Scientist: The starting design is a 65-residue minibinder against a DUF4331 domain-containing protein from Hymenobacter. How does it sit?

Target: MVLLPLPPNECPNVGGVRGLRVWPASNVRLPAYQGVSLLDPLVVLDPDNYADIWFLPDSAGFSEPQDDSVQGDLYKPVIQLVVPKDAPDIGEAVARLTAVRYLVAGYTDGNGLSKLVGTPENPLRFSSVLETGKRGPDRNGYAFMLAGETPRRAPFFLAPSLGAIPTRRAFSPGFSFGFH

Starting binder: SPPEFSEEQMEQLRQDMMELQQYMEEARENGSAEAMAKVERLKAKIRALHEQMEEQQEEYDRHHQ

Here is the predicted structure of the unmutated complex.
Amino acid sequence: MVLLPLPPNECPNVGGVRGLRVWPASNVRLPAYQGVSLLDPLVVLDPDNYADIWFLPDSAGFSEPQDDSVQGDLYKPVIQLVVPKDAPDIGEAVARLTAVRYLVAGYTDGNGLSKLVGTPENPLRFSSVLETGKRGPDRNGYAFMLAGETPRRAPFFLAPSLGAIPTRRAFSPGFSFGFH
Amino acid sequence: SPPEFSEEQMEQLRQDMMELQQYMEEARENGSAEAMAKVERLKAKIRALHEQMEEQQEEYDRHHQ
């Protein structure tokens, strides 16, 4: 496990999101599903057009509630995280993500498995809220939300198709864009 | 709606996906024929698990029509 050096016993499994990369929904094409997995590489049309998101420790989570509609399965995936308001380039990052608006996200959980959330046909919508004034363990910053509606649960996919997920070289939350 | 994987099936899938990721990275880095063979075997194993789940769903649907 080259990309996942942390032992489970030393990293609390809070929220279940350890690494996050997003693409514009128009930049991704999915291979055929194999049940609940993608076993072939993603097709990324412009390999330099993505963002790696660095967030406050323990602030990131994924949920995927199912709608019990009689019209069939509907899932409402949500990825949430917090980036400090003084993170480098935060204003530009928020502006770029807002301009793109519709994303596909790949995240790695605390067990080292990766899931792909959203699709070009059913993308996640980006939004952010600046949250201030809280005391205690909650941290002030931008609360990011990536939310969508999909007819399928998010599949497992292979993290090597993401390239390196930058977890060890930064000492603070921030952003890394693919032109680095 | 389809039946859920059992806890045992989900744990097996997690382990197989983690191993697949490891062998794909090894195959990418050094071109090992052994790693590529393990990749193909693990893909086939995961497909078989999904076929088993589809059979379970079909059996459930027949009993609940």

Colleague: It has two helices and no reliably predicted placement on the target. Every structure and binding outcome here comes from computation, not experiment.

Scientist: Is Arg28Trp, in the binder's first helix, likely to hurt the interaction?

Colleague: With the placement uncertain, Arg28 has no known partners. The predicted interaction stays about the same. The aromatic ring leaves the pose unresolved, and the starting design remains the incumbent.

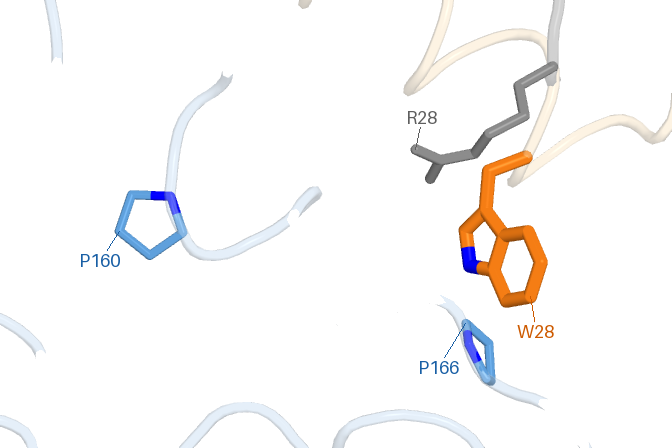
Arg28Trp near target Pro160 and Pro166, with the old side chain gray, the new one orange and target residues blue. The close-ups each come from a single predicted structure, whose polar contacts are dashed; some don't hold up in repeat predictions, and the text doesn't count them.

Scientist: What is the expected affinity change for Arg47Tyr, in the second helix?

Colleague: Arg47 has no dependable contacts either. A decrease is expected, and without a trustworthy pose for either design, contacts can't explain it.

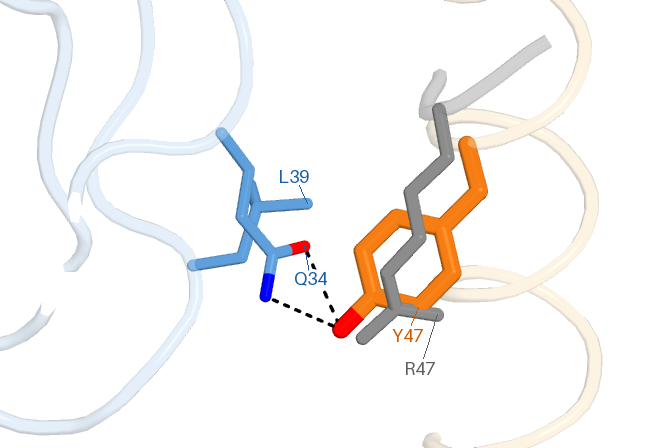
Arg47Tyr with target Gln34 and Leu39.

Scientist: Would Arg28Asp, reversing that arginine's charge, tighten or loosen the predicted grip?

Colleague: Neither, likely. The placement stays uncertain, and neither bulk nor negative charge at this position seems to matter to this design.

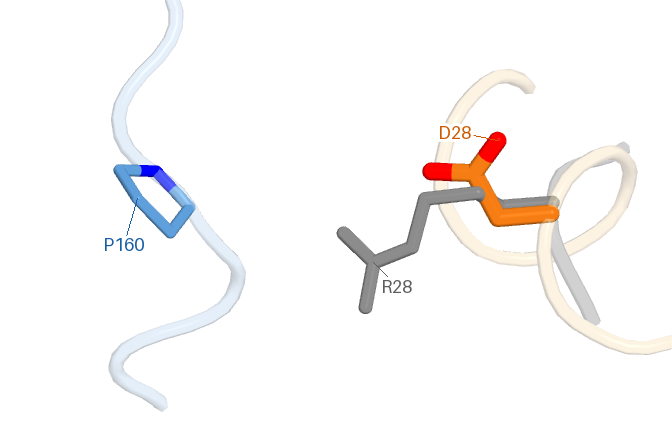
Arg28Asp with target Pro160.

Scientist: Would Glu4Leu, in the binder's N-terminal loop, be worth keeping?

Colleague: Glu4 has no assignable partner. Predicted binding improves greatly, so this variant becomes the incumbent. The binder now has a defined pose, yet Leu4 makes no consistent contact with the target. Removing a negative charge or altering the loop's preferred shape might help indirectly, but the contacts don't say.

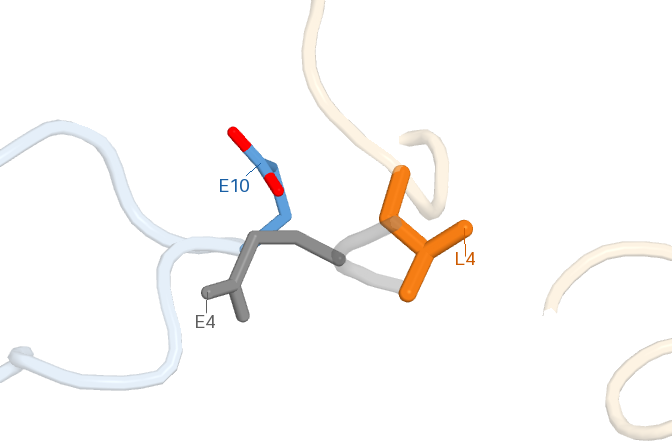
Glu4Leu with target Glu10, the old binder overlaid on the new pose.

Scientist: Is Gln57Glu, in the second helix, likely to hurt?

Colleague: Gln57 rests against target Arg153. The modelled interaction is about unchanged, so the incumbent stays. Glu57 keeps that contact and adds a salt bridge to Arg153, but binder Met17 loses target Ser37 and binder Glu51 loses target Gly35. Gain and losses may cancel.

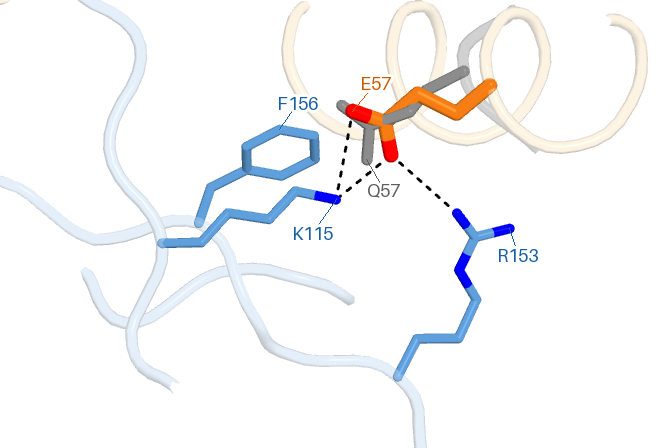
Gln57Glu with target Lys115, Arg153 and Phe156, the old binder overlaid on the new pose.

Scientist: What should His50Phe do to affinity?

Colleague: His50, in the second helix, lies against target Ser37 and hydrogen-bonds to it, while its backbone bonds to the backbone of target Val36. A large decrease is predicted, and the pose becomes unreliable. Phenylalanine keeps a ring but lacks histidine's hydrogen-bonding nitrogens, which this polar spot probably needs.

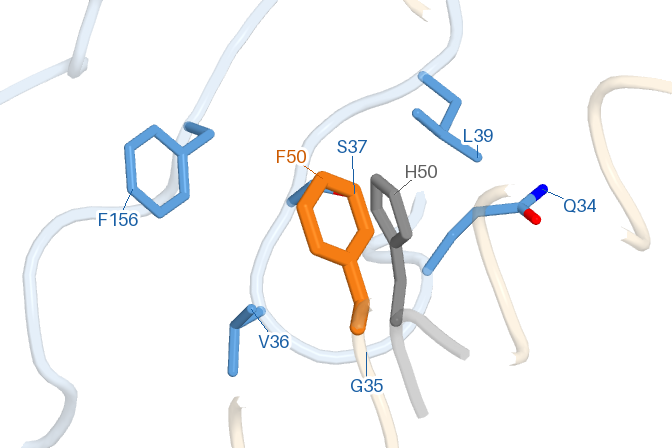
His50Phe with target Gln34, Gly35, Val36, Ser37, Leu39 and Phe156.

Scientist: Would Leu20Ile tighten or loosen the grip?

Colleague: Leu20, in the first helix, nestles against target Leu39 and Leu158. The change loosens the predicted grip. Ile20 reaches only Leu158, and the pose shifts. Binder Arg14 picks up target Phe156, and binder Met18 picks up Asn111 and Leu113, but binder Leu13, Met17 and Met24 lose target Leu113, Ser37 and Pro41, respectively. Isoleucine branches closer to the backbone, so shape probably matters here as well as hydrophobicity.

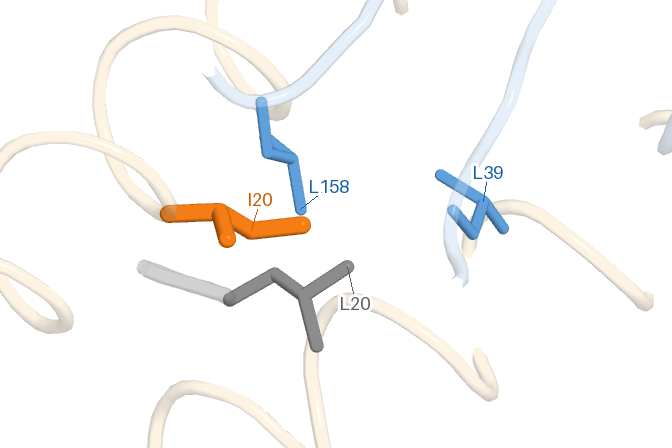
Leu20Ile with target Leu39 and Leu158.

Scientist: If Phe5Leu were adopted, would it be worth keeping?

Colleague: Phe5, in the N-terminal loop, only grazes target Val36. No, computed binding declines sharply, and the placement is no longer dependable. Such a light contact hardly explains that, though the ring might support the binder's own structure.

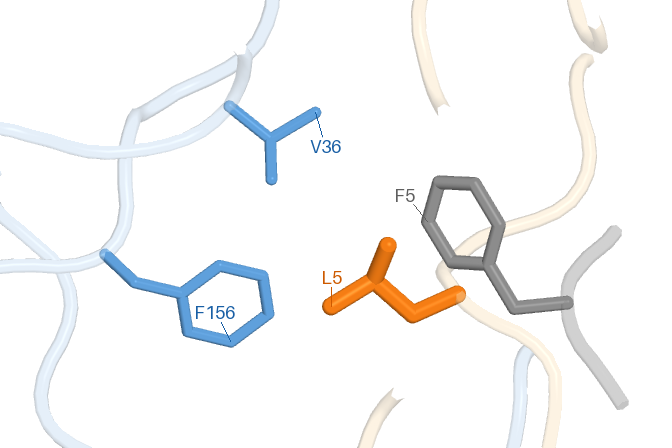
Phe5Leu with target Val36 and Phe156, the variant overlaid on the earlier pose.

Scientist: Is Glu51Pro likely to hurt the interaction?

Colleague: Glu51, in the second helix, touches target Gly35. Yes, it is predicted to hurt badly. Pro51 has no lasting target contact. Also gone are binder His50's backbone bond to Val36, binder Glu54's salt bridge to Arg152 and binder Met17's contact with Ser37. Proline lacks the backbone NH a helix needs, so it probably distorts this stretch.

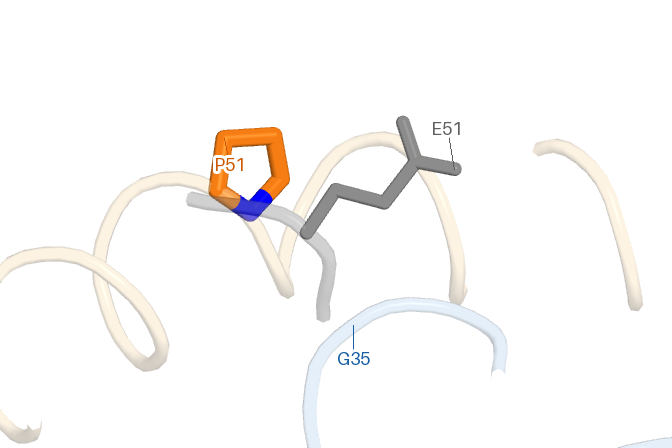
Glu51Pro with target Gly35.

Scientist: What is the expected affinity change for Asp61Ser?

Colleague: Asp61, near the second helix's end, contacts target Gln66 and Tyr75, hydrogen-bonds to Tyr75 and forms a salt bridge with Arg153. A steep decrease is expected, with no convincing pose left. Serine is shorter and neutral, and probably cannot hold tyrosine and arginine together as a carboxylate can.

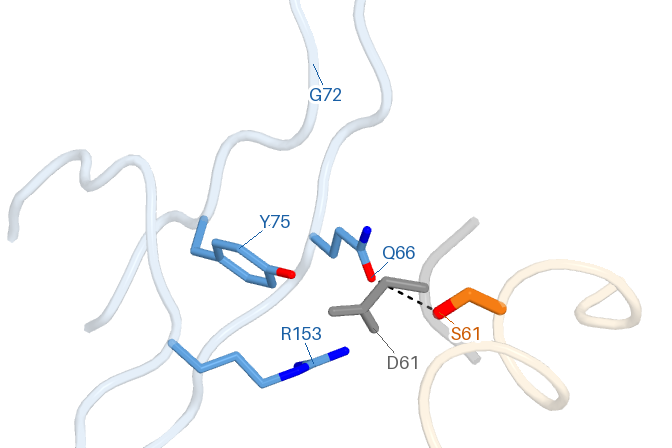
Asp61Ser with target Gln66, Gly72, Tyr75 and Arg153.

Scientist: Would Glu54Val tighten or loosen things?

Colleague: Glu54, in the second helix, lies against target Gly35 and pairs with target Arg152. The modelled grip loosens greatly. Val54 still touches Gly35 but cannot form the salt bridge. Binder His50's backbone bond to Val36 disappears, as do binder Met17's contact with Ser37 and binder Glu51's with Gly35. The charge pair may steady this whole region.

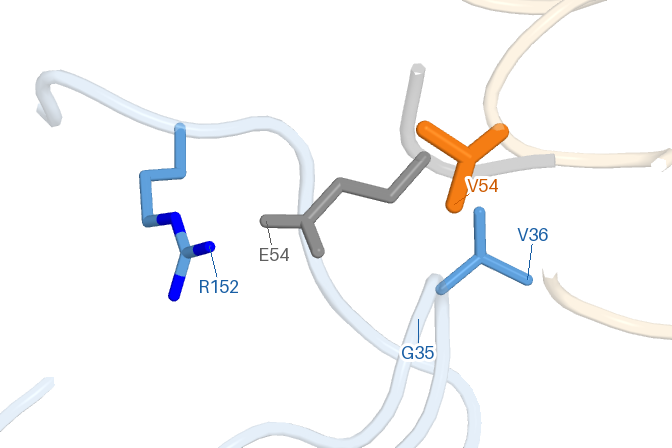
Glu54Val with target Gly35, Val36 and Arg152.

Scientist: Would Lys43Asp be worth adopting?

Colleague: Lys43, in the second helix, leans on target Leu39 and Asp40, forming a salt bridge with the latter. No, predicted binding falls a long way, and the pose turns uncertain. Aspartate would likely repel Asp40, and it lacks lysine's long carbon chain for covering Leu39.

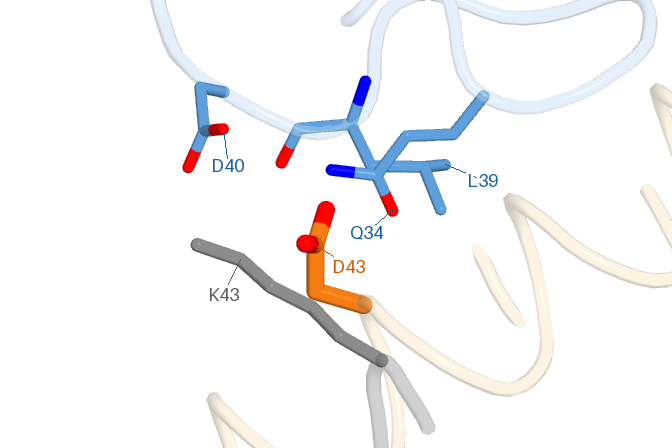
Lys43Asp with target Gln34, Leu39 and Asp40, the variant overlaid on the earlier pose.

Scientist: Is Met18His, in the first helix, likely to hurt?

Colleague: Met18 has no regular partner on the target. No, it is predicted to help, and this variant, which retains Leu4, becomes the incumbent. His18 has no regular partner either, but the pose shifts: binder Arg14 gains target Asn111, while binder Glu51 leaves Gly35. Any benefit looks indirect, perhaps from how the helix settles.

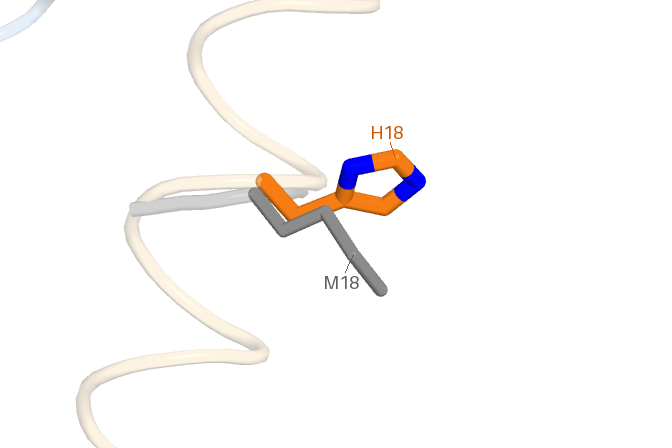
Met18His, with no target residue close enough to be drawn.

Scientist: What affinity change is expected for Gln57Glu on this incumbent?

Colleague: Gln57 still rests against target Arg153. A decrease is expected. Glu57 only brushes target Val36 and Arg153, with no salt bridge. The shifted pose may leave the carboxylate poorly placed, so a change that is neutral in one background can cost in another.

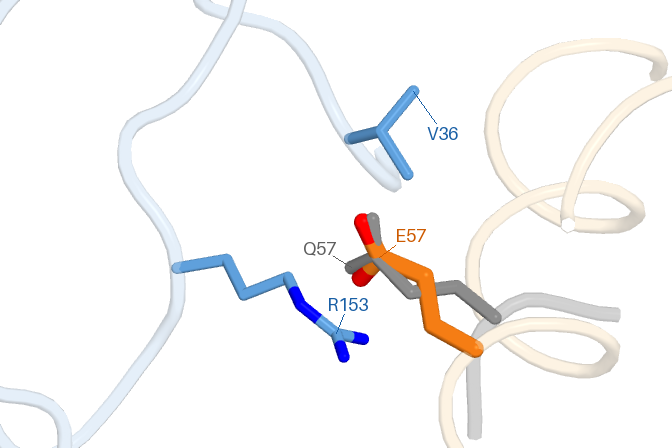
Gln57Glu with target Val36 and Arg153.

Scientist: Would Leu13Phe tighten or loosen the grip?

Colleague: Leu13, in the first helix, sits against target Leu113 and Phe156. The prediction is a looser grip. Phe13 keeps both and adds target Val36, but the pose moves, separating binder Met17 from Phe156 and costing binder His50 its close fit against Ser37. The larger ring probably crowds its neighbors out of place.

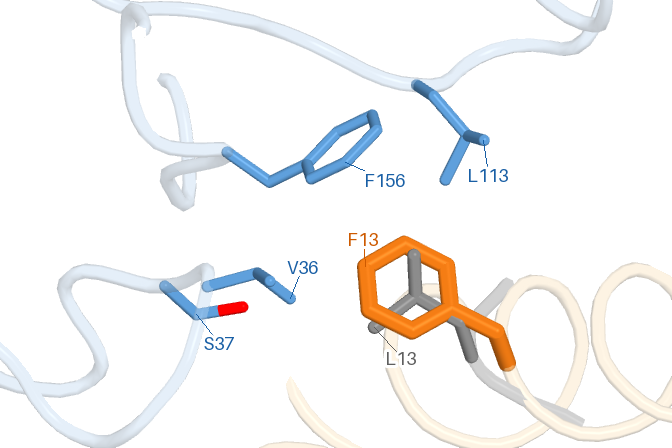
Leu13Phe with target Val36, Ser37, Leu113 and Phe156.

Scientist: If Glu54Lys were adopted, would it be worth keeping?

Colleague: Glu54 still touches target Gly35 and bridges to Arg152. No, computed binding drops heavily. Lys54 keeps Gly35 but puts positive charge beside Arg152. Binder Glu51 gains contact with Gly35 and a hydrogen bond to its backbone, while binder Gln21 loses its bond to the backbone of target Ala159. Together with the valine result, this suggests the position needs negative charge.

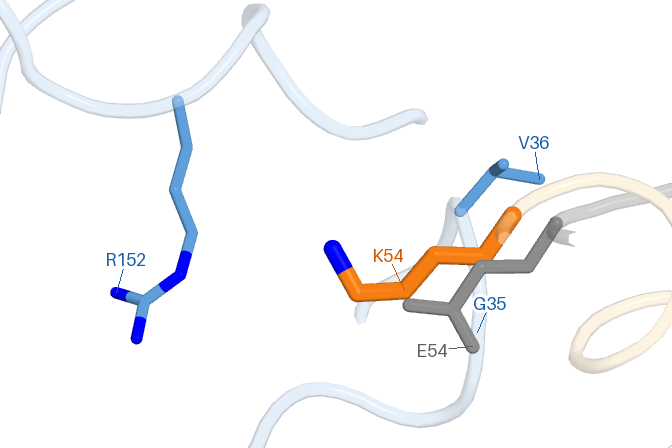
Glu54Lys with target Gly35, Val36 and Arg152.

Scientist: Which design comes out best overall?

Colleague: The one carrying Glu4Leu and Met18His. It is predicted to bind far better than the start, with a confidently modelled interface, although neither new side chain steadily contacts the target.

Final binder: SPPLFSEEQMEQLRQDMHELQQYMEEARENGSAEAMAKVERLKAKIRALHEQMEEQQEEYDRHHQ

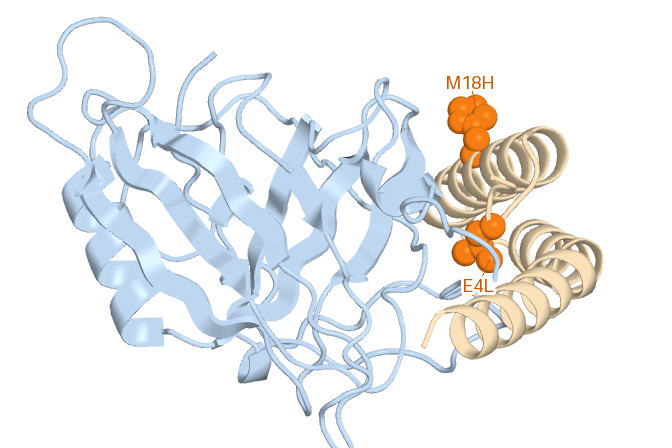
The final complex, target pale blue and binder pale orange, with side chains that differ from the start as orange spheres.

Scientist: So what does this target want from a binder?

Colleague: The predictions favor a hydrophobic first helix and a largely polar second, set against a site made mostly of loops. Binder Leu13, Met17, Leu20 and Met24 cover target Leu39, Pro41, Leu113 and Phe156 through Leu158. Binder Arg14 meets Asn111, and binder Gln21 bonds to Ala159's backbone. Leucine is preferred over phenylalanine at 13 and over isoleucine at 20.

On the second helix, they favor positive charge at 43 for target Asp40, a hydrogen-bonding histidine at 50 for Ser37, and acids at 54 and 61 for Arg152 and for Arg153 with Tyr75. Binder Ile46 and Met53 add hydrophobic contact with target Leu39 and Val36, and neutral glutamine is the safer choice at 57.

They also favor keeping the binder's Leu4, Phe5 and His18, for reasons the contacts leave unclear. Avoid proline within the second helix, removing or reversing the charges at 43, 54 and 61, and extra bulk that gains one contact by displacing others.